# Nanobody swaps against an HTH gntR-type domain-containing protein

The target is an HTH gntR-type domain-containing protein.

Target sequence: MVRLDVVSVIDAVTADLRARVLSGDLPPGQALVETDVAGRYDVARPTAKAAIENLVRERLLERSAHKTARVMRLTPEDARDIYRSRAVIEAEALRVLARTRVVPPAARAANAEIAALTDASPRDAVDPDMRFHASLVDAIGSERTTRMYRSLVSEVVLCMSQVQGASLLPTEVIVAEHERLLELIEAGEGDAAAALLGEHIGRARERLVERLGGEPGPEASAPSSVLRASGGGEDTAGA

Starting nanobody, numbered sequentially along the chain: QVQLVESGGGLVQPGRSLRLSCAASGYTNSIYYAAWYRQAPGKQRELVASIEFFDYKKYADSVKGRFTISRDNGKNTVYLQMNSLKPEDTAVYYCNVSLGDYWGQGTQVTVSS

Computed backbone of the complex, before any changes:
Amino acid sequence: MVRLDVVSVIDAVTADLRARVLSGDLPPGQALVETDVAGRYDVARPTAKAAIENLVRERLLERSAHKTARVMRLTPEDARDIYRSRAVIEAEALRVLARTRVVPPAARAANAEIAALTDASPRDAVDPDMRFHASLVDAIGSERTTRMYRSLVSEVVLCMSQVQGASLLPTEVIVAEHERLLELIEAGEGDAAAALLGEHIGRARERLVERLGGEPGPEASAPSSVLRASGGGEDTAGA
Amino acid sequence: QVQLVESGGGLVQPGRSLRLSCAASGYTNSIYYAAWYRQAPGKQRELVASIEFFDYKKYADSVKGRFTISRDNGKNTVYLQMNSLKPEDTAVYYCNVSLGDYWGQGTQVTVSS
């Protein structure tokens, strides 16, 4: 009998494996064998099987004809589809938020976290970048939209594990465009926010497609409409 | 070599607060999964709270609304904010980072009166 007030062993193993898949510690194509998982976590084999089945249901693993689950490998076409779906949901979230002009504090916090990164690893920006976008979607107050969007976020992170977390946009561009989105929300400019989001996501989408081995569309080389390219300083107005 | 060091435990009166910290030295990745467990004398270790990607958090029902897990990847540190402490919260608290591979030595929390 599973207690309702305690995170079960199955849930703990599932969460741990999910983090390994999304961090790239278990790379795309990696097999997850029930006996290996059971040994790793010192749990019964049925517990390991249930955790693997949870990840198959979440579409982080795919089950082969041999019934061996493997970390999902996403194609350039999958990446486009994921990013198109993101754009639809996120653009509507921006329009909803602009009607009330309320910026969620979590979005500001996530952007500040990105701005503070000084690391040599592009992977460190993936989580706070996706938390910025997710916080905007969450703020519209729709439980079903939130659940749907969380699945897309996981698939985005899974794509990024395939390119080893390489930054699709420079950190300064990300921060500046995120700040502009928040400004447009506060100004009640929902359609302008949605348009900027489309440019932001479209550039990232086509660069991801290229890194996954696909042929990028022209958006991959489009300049930021917010942050001007410059040989001078990053924060100068004339750049 | 990864080492986890918990701190912030102590003796407190019921209704008070404590903040536990777990510093992960030598850990080179961002913290994507972390958890706090506790073990009272004569009992098995139990999960108290966990945090995943995107700050998705889960709590044992006995601590919901009173405890908050968080992390700061800039400091490779995981926190447990423990409010409205009860005698039942008395235990050694352990942090776990990176998938069950790394455990701290534990920090004692005692809530008594």

Every structure and every effect on binding described here comes from computation rather than experiment.

## Step 1: E52D and F53Y

What happens when the binder's CDR2 loop gets a shorter acid and an extra hydroxyl?

Prediction: The calculation strongly disfavors the pair, so the starting design remains the template. Binder Glu52 touches target Ala15 and forms a salt bridge with Arg18, while binder Phe53 rests against target Leu22 and Val157. The variant cannot be placed reliably. Aspartate may fall short of the arginine, or the hydroxyl may suit the nonpolar patch poorly.

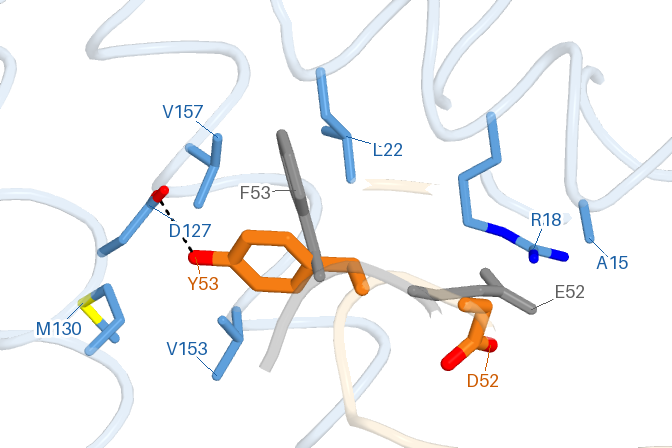
E52D and F53Y near target Ala15, Arg18, Leu22 and Val157, with old side chains gray, new ones orange and target residues blue. Only one of the repeated predictions is pictured each time, with dashes for its possible hydrogen bonds; only those that persist from model to model count as bonds in the text.

## Step 2: Y56P

Can proline stand in for a CDR2 tyrosine?

Prediction: This variant is predicted to bind worse and is dropped. Binder Tyr56 lies against target Arg150 and hydrogen-bonds to it. No dependable pose emerges with proline, which lacks the aromatic ring and hydroxyl and may also distort the loop.

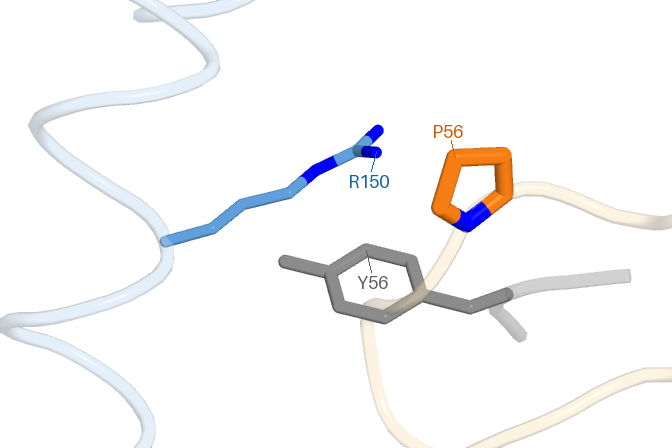
Y56P beside target Arg150.

## Step 3: S30R

What does a long, positive side chain do in CDR1?

Prediction: The calculation favors it, and S30R enters the template. Binder Ser30 hydrogen-bonds to target Asp124. Arginine instead leans on that aspartate and reaches target Glu113 to form a salt bridge. The new charge pair probably outweighs repulsion from nearby target Arg131.

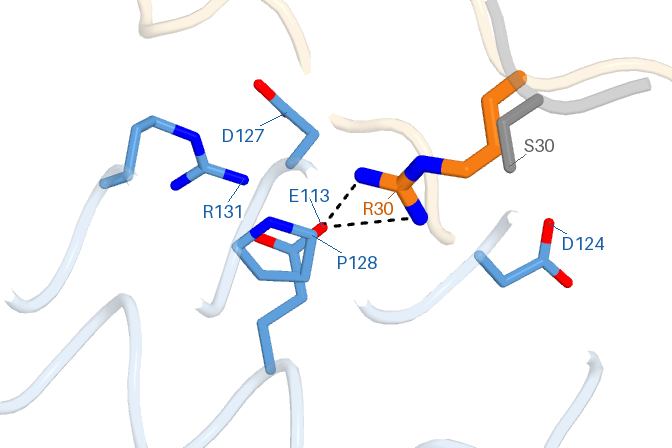
S30R among target Glu113, Asp124 and Arg131.

## Step 4: F54L

How does leucine compare with an aromatic ring at binder position 54?

Prediction: Predicted binding is about the same, and the template keeps Phe54. Both residues make a backbone hydrogen bond to target Asp127 and contact Met130, Arg131 and Val153. Leucine trades contact with target Val157 for packing against Asp127, suggesting that another sizable hydrophobic group can do this job.

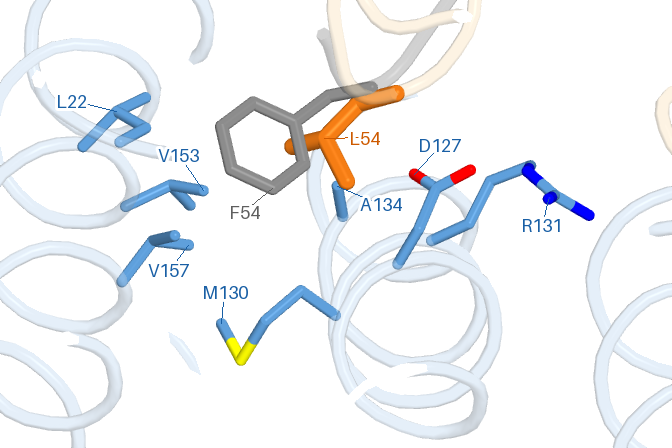
F54L with target Asp127, Met130, Arg131, Val153 and Val157.

## Step 5: F53I and S98V

What follows from putting branched hydrophobic residues in both CDR2 and CDR3?

Prediction: The pair is disfavored and left behind. Binder Phe53 contacts target Leu22, Ser23, Asp127 and Val157, of which isoleucine keeps only Leu22. Binder Val98, like the serine, merely grazes target Asp16 and Arg20. The nanobody shifts, its Arg30 gaining a salt bridge to target Asp124 as its Asp101 loses one to target Arg20. Reduced packing at position 53 may contribute to the setback.

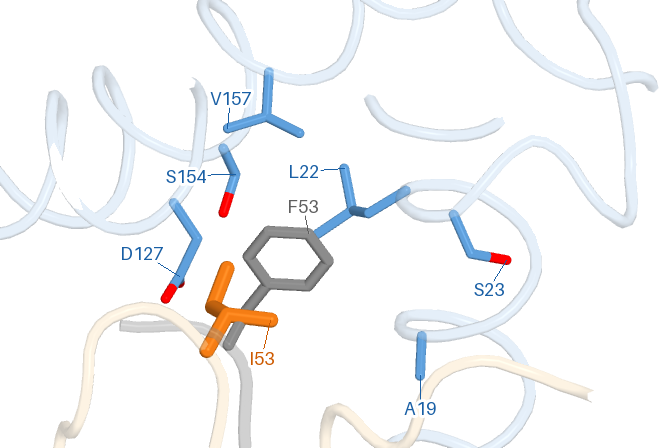
F53I near target Leu22, Ser23, Asp127 and Val157.

## Step 6: R30V and Y56W

How does a smaller residue at 30 fare alongside a larger ring at 56?

Prediction: Much worse binding is predicted, so the template stands. Binder Val30 loses the salt bridge to target Glu113 and hardly reaches Asp124, while binder Trp56 still meets target Arg150. The missing charge pair is a plausible cause, though the swaps are not tested separately.

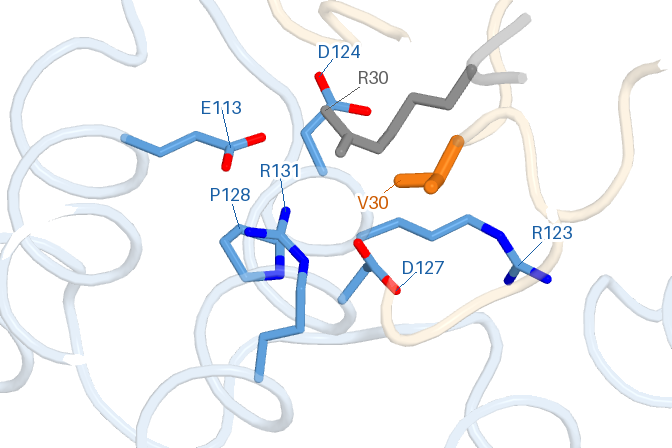
R30V with target Glu113, Asp124 and Arg131.

## Step 7: F53I

What does isoleucine at 53 do by itself?

Prediction: The calculation disfavors it, and Phe53 stays. The smaller side chain holds on to target Leu22 but gives up Ser23, Asp127 and Val157. In this template, the broad ring appears to span the patch better.

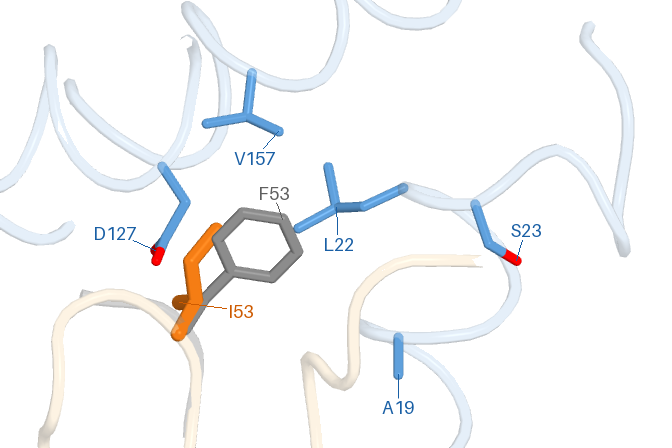
F53I beside target Leu22, Ser23, Asp127 and Val157.

## Step 8: S98I

Does isoleucine suit the place of a CDR3 serine?

Prediction: The variant is predicted to bind far worse and is discarded. Binder Ser98 only brushes target Asp16 and Arg20, whereas isoleucine presses against Arg20. However, the nanobody moves, and its Phe53 loses target Ser23 and Asp127. The local gain seems to come at the expense of fit elsewhere.

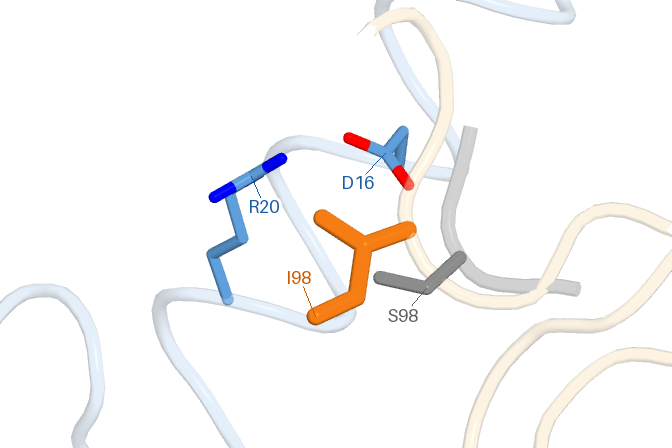
S98I next to target Asp16 and Arg20.

## Step 9: Y33N

What if a small amide replaces a CDR1 ring?

Prediction: This swap is disfavored, leaving the template unchanged. Binder Tyr33 sits against target Ala15. Asparagine hydrogen-bonds to that alanine's backbone and touches target Ala19, while binder Phe53 loses target Asp127. The new bond may not repay the lost packing and the cost of taking an amide out of water.

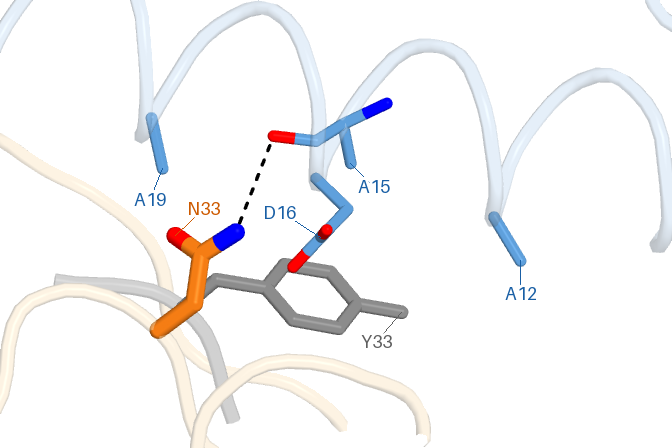
Y33N near target Ala15 and Ala19.

## Step 10: Y32R and D101F

What comes of adding a charge to CDR1 while removing one from CDR3?

Prediction: Predicted binding falls sharply, and neither swap is kept. Binder Tyr32 contacts target Ser23, and binder Asp101 forms salt bridges with target Arg20 and Arg40. Phenylalanine cannot make those bridges, but the variant's placement is too uncertain to show which swap matters more.

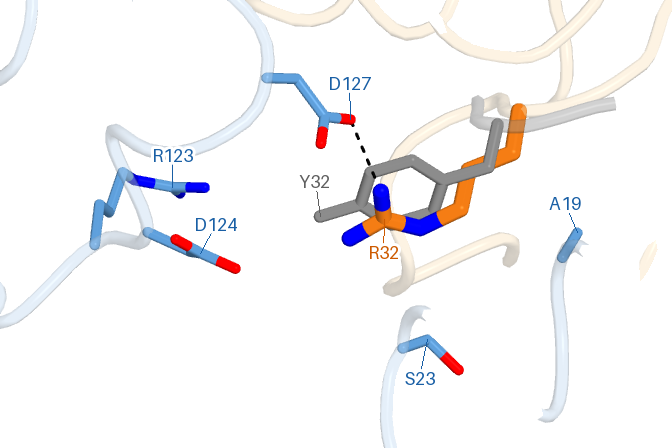
Y32R with target Ala19, Ser23 and Asp124.

## Step 11: D55Q and Y56L

Can glutamine and leucine serve where CDR2 faces target arginines?

Prediction: The calculation heavily disfavors them, and the template holds. Binder Asp55 lies against target Arg131, and binder Tyr56 against target Arg150. Acids and aromatic rings both complement arginine, so removing them may be costly, although there is no trustworthy pose to confirm this.

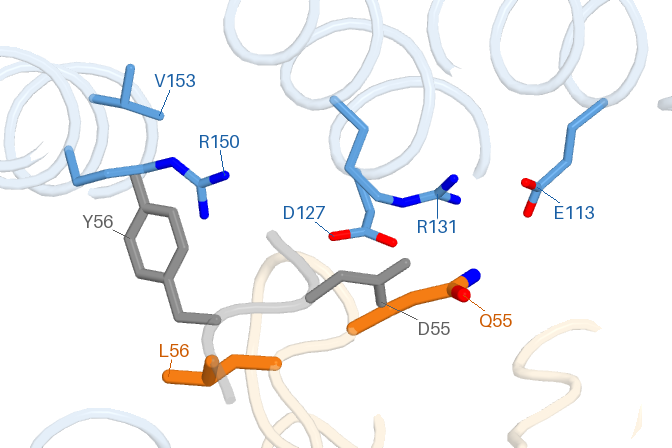
D55Q and Y56L near target Arg131 and Arg150.

## Step 12: F53I and L99P

How does isoleucine at 53 behave when paired with a CDR3 proline?

Prediction: This design is predicted to bind better, and both swaps join the template. Binder Leu99 contacts target Ala12, Val13, Asp16 and Tyr41, with a backbone hydrogen bond to Asp16. In the shifted pose, proline meets target Ala19 and Arg20 instead, and binder Ile53 touches target Asp127 and Val157. Binder Tyr32 gains target Ala19 and Leu22, and binder Ser98 hydrogen-bonds to target Asp16, though binder Asp101 loses its bridge to target Arg20.

Since F53I alone is disfavored on the same template, L99P makes the difference here, perhaps by stiffening CDR3 and reseating the nanobody.

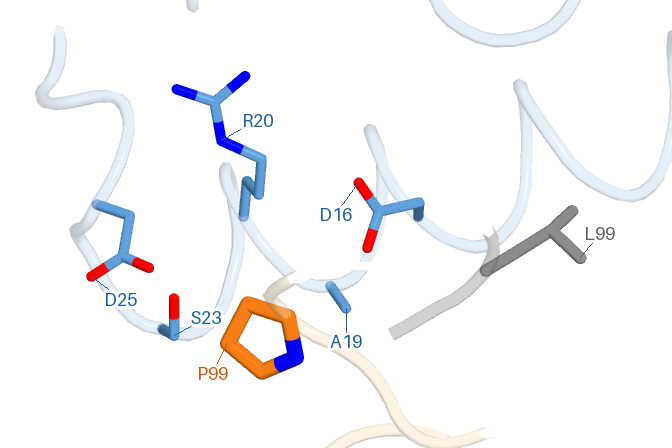
L99P, with the old binder laid onto the new pose, near target Asp16, Ala19 and Arg20.

## Step 13: D55Y and S98W

What happens when two small polar residues become aromatic?

Prediction: The pair is strongly disfavored and set aside. Binder Tyr55 touches target Arg131 and Ala134 but lacks aspartate's salt bridge to Arg131. Binder Trp98 contacts target Ala12 and Asp16 without serine's hydrogen bond. The nanobody also moves, breaking a bridge between its Arg30 and target Asp127. Added bulk apparently fails to replace these polar interactions.

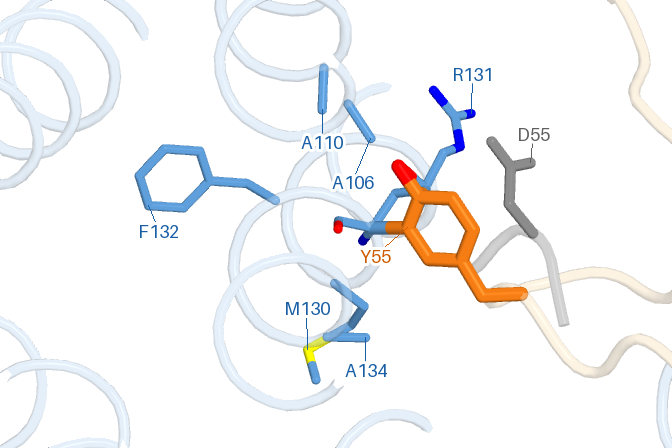
D55Y beside target Arg131 and Ala134.

## Step 14: F54I and G100R

How do isoleucine at 54 and arginine at 100 compare with the template?

Prediction: The calculation finds little difference, and neither is adopted. Binder Ile54 retains the backbone bond to target Asp127 and contacts with Met130 and Val153, exchanging Val157 for Arg131 and Arg150. Binder Arg100 loses glycine's backbone bond to target Asp16 and only skims Arg20. Gains and losses may cancel.

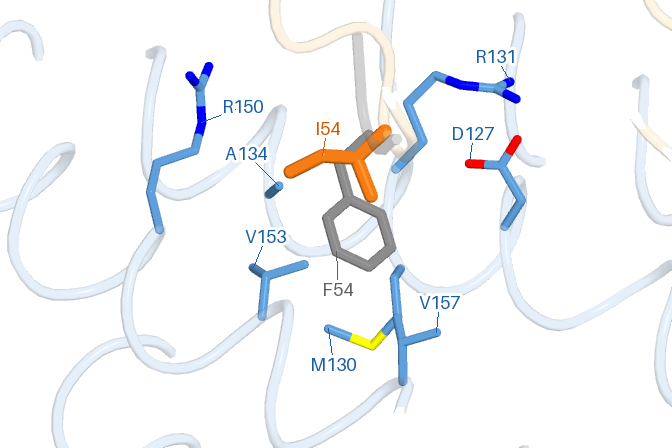
F54I among target Asp127, Met130, Arg131, Arg150 and Val153.

## Step 15: Y33L and S98V

What do aliphatic side chains at 33 and 98 do together?

Prediction: Better binding is predicted, and both are carried forward. Binder Leu33 keeps tyrosine's contact with target Ala15 and adds Asp16. Binder Val98 gives up serine's hydrogen bond to target Asp16 and settles against Ala19 and Arg20. As the pose adjusts, binder Pro99 leaves those two residues, and binder Gly100 makes backbone hydrogen bonds to target Arg20 and Asp25. Neither swap can take sole credit, and valine's effect may depend on its neighbors.

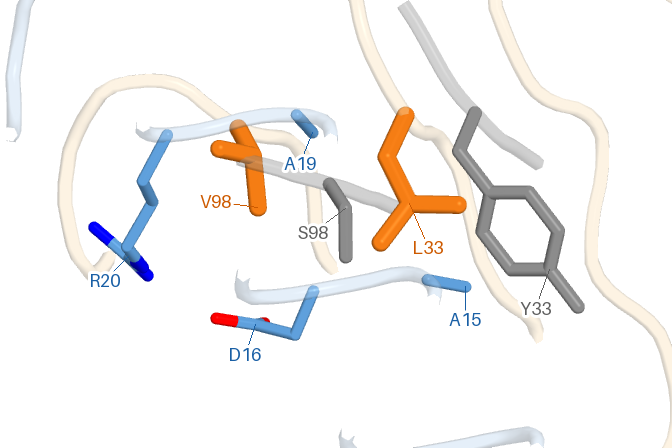
Y33L and S98V with target Ala15, Asp16, Ala19 and Arg20.

## The design with S30R, Y33L, F53I, S98V and L99P

The best design overall is predicted to bind far better than the start, with moderate confidence in its modelled interface.

Final sequence: QVQLVESGGGLVQPGRSLRLSCAASGYTNRIYLAAWYRQAPGKQRELVASIEIFDYKKYADSVKGRFTISRDNGKNTVYLQMNSLKPEDTAVYYCNVVPGDYWGQGTQVTVSS

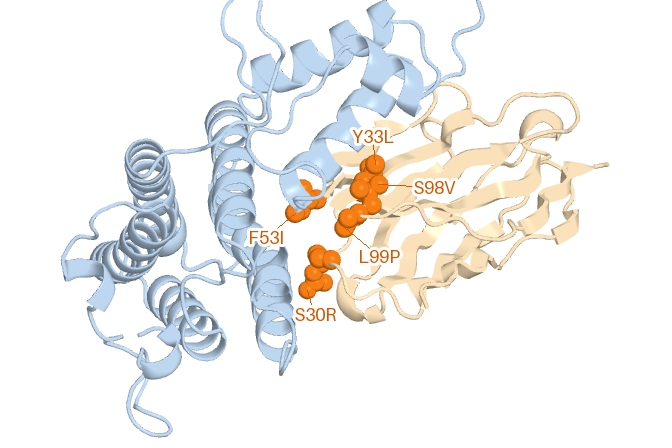
The whole final complex, with the target pale blue, the binder pale orange and side chains that differ from the start as orange spheres.

## What this target wants from a binder

The predictions favor complementary charges around snug hydrophobic contacts. Binder Arg30 and framework Arg71 pair with target Glu113 and Asp127, while binder Glu52 and Asp101 pair with target Arg18 and Arg20. Binder position 54 accepts phenylalanine or leucine against target Met130 and Val153. Binder Tyr56 lies on target Arg150, and binder Tyr32 covers target Ala19, Leu22 and Ser23.

Along the target's helical stretch from Ala15 to Ser23, the favored binder combination is Leu33, Val98 and Pro99, with Gly100 supplying backbone bonds. Context matters: binder Ile53 is disfavored alone but favored together with Pro99.

The calculations argue against Pro56, Asn33 and Ile98 in the templates where they are tried. Less directly, the paired swaps warn against removing the binder's charges at 30, 55 and 101 or shortening its acid at 52.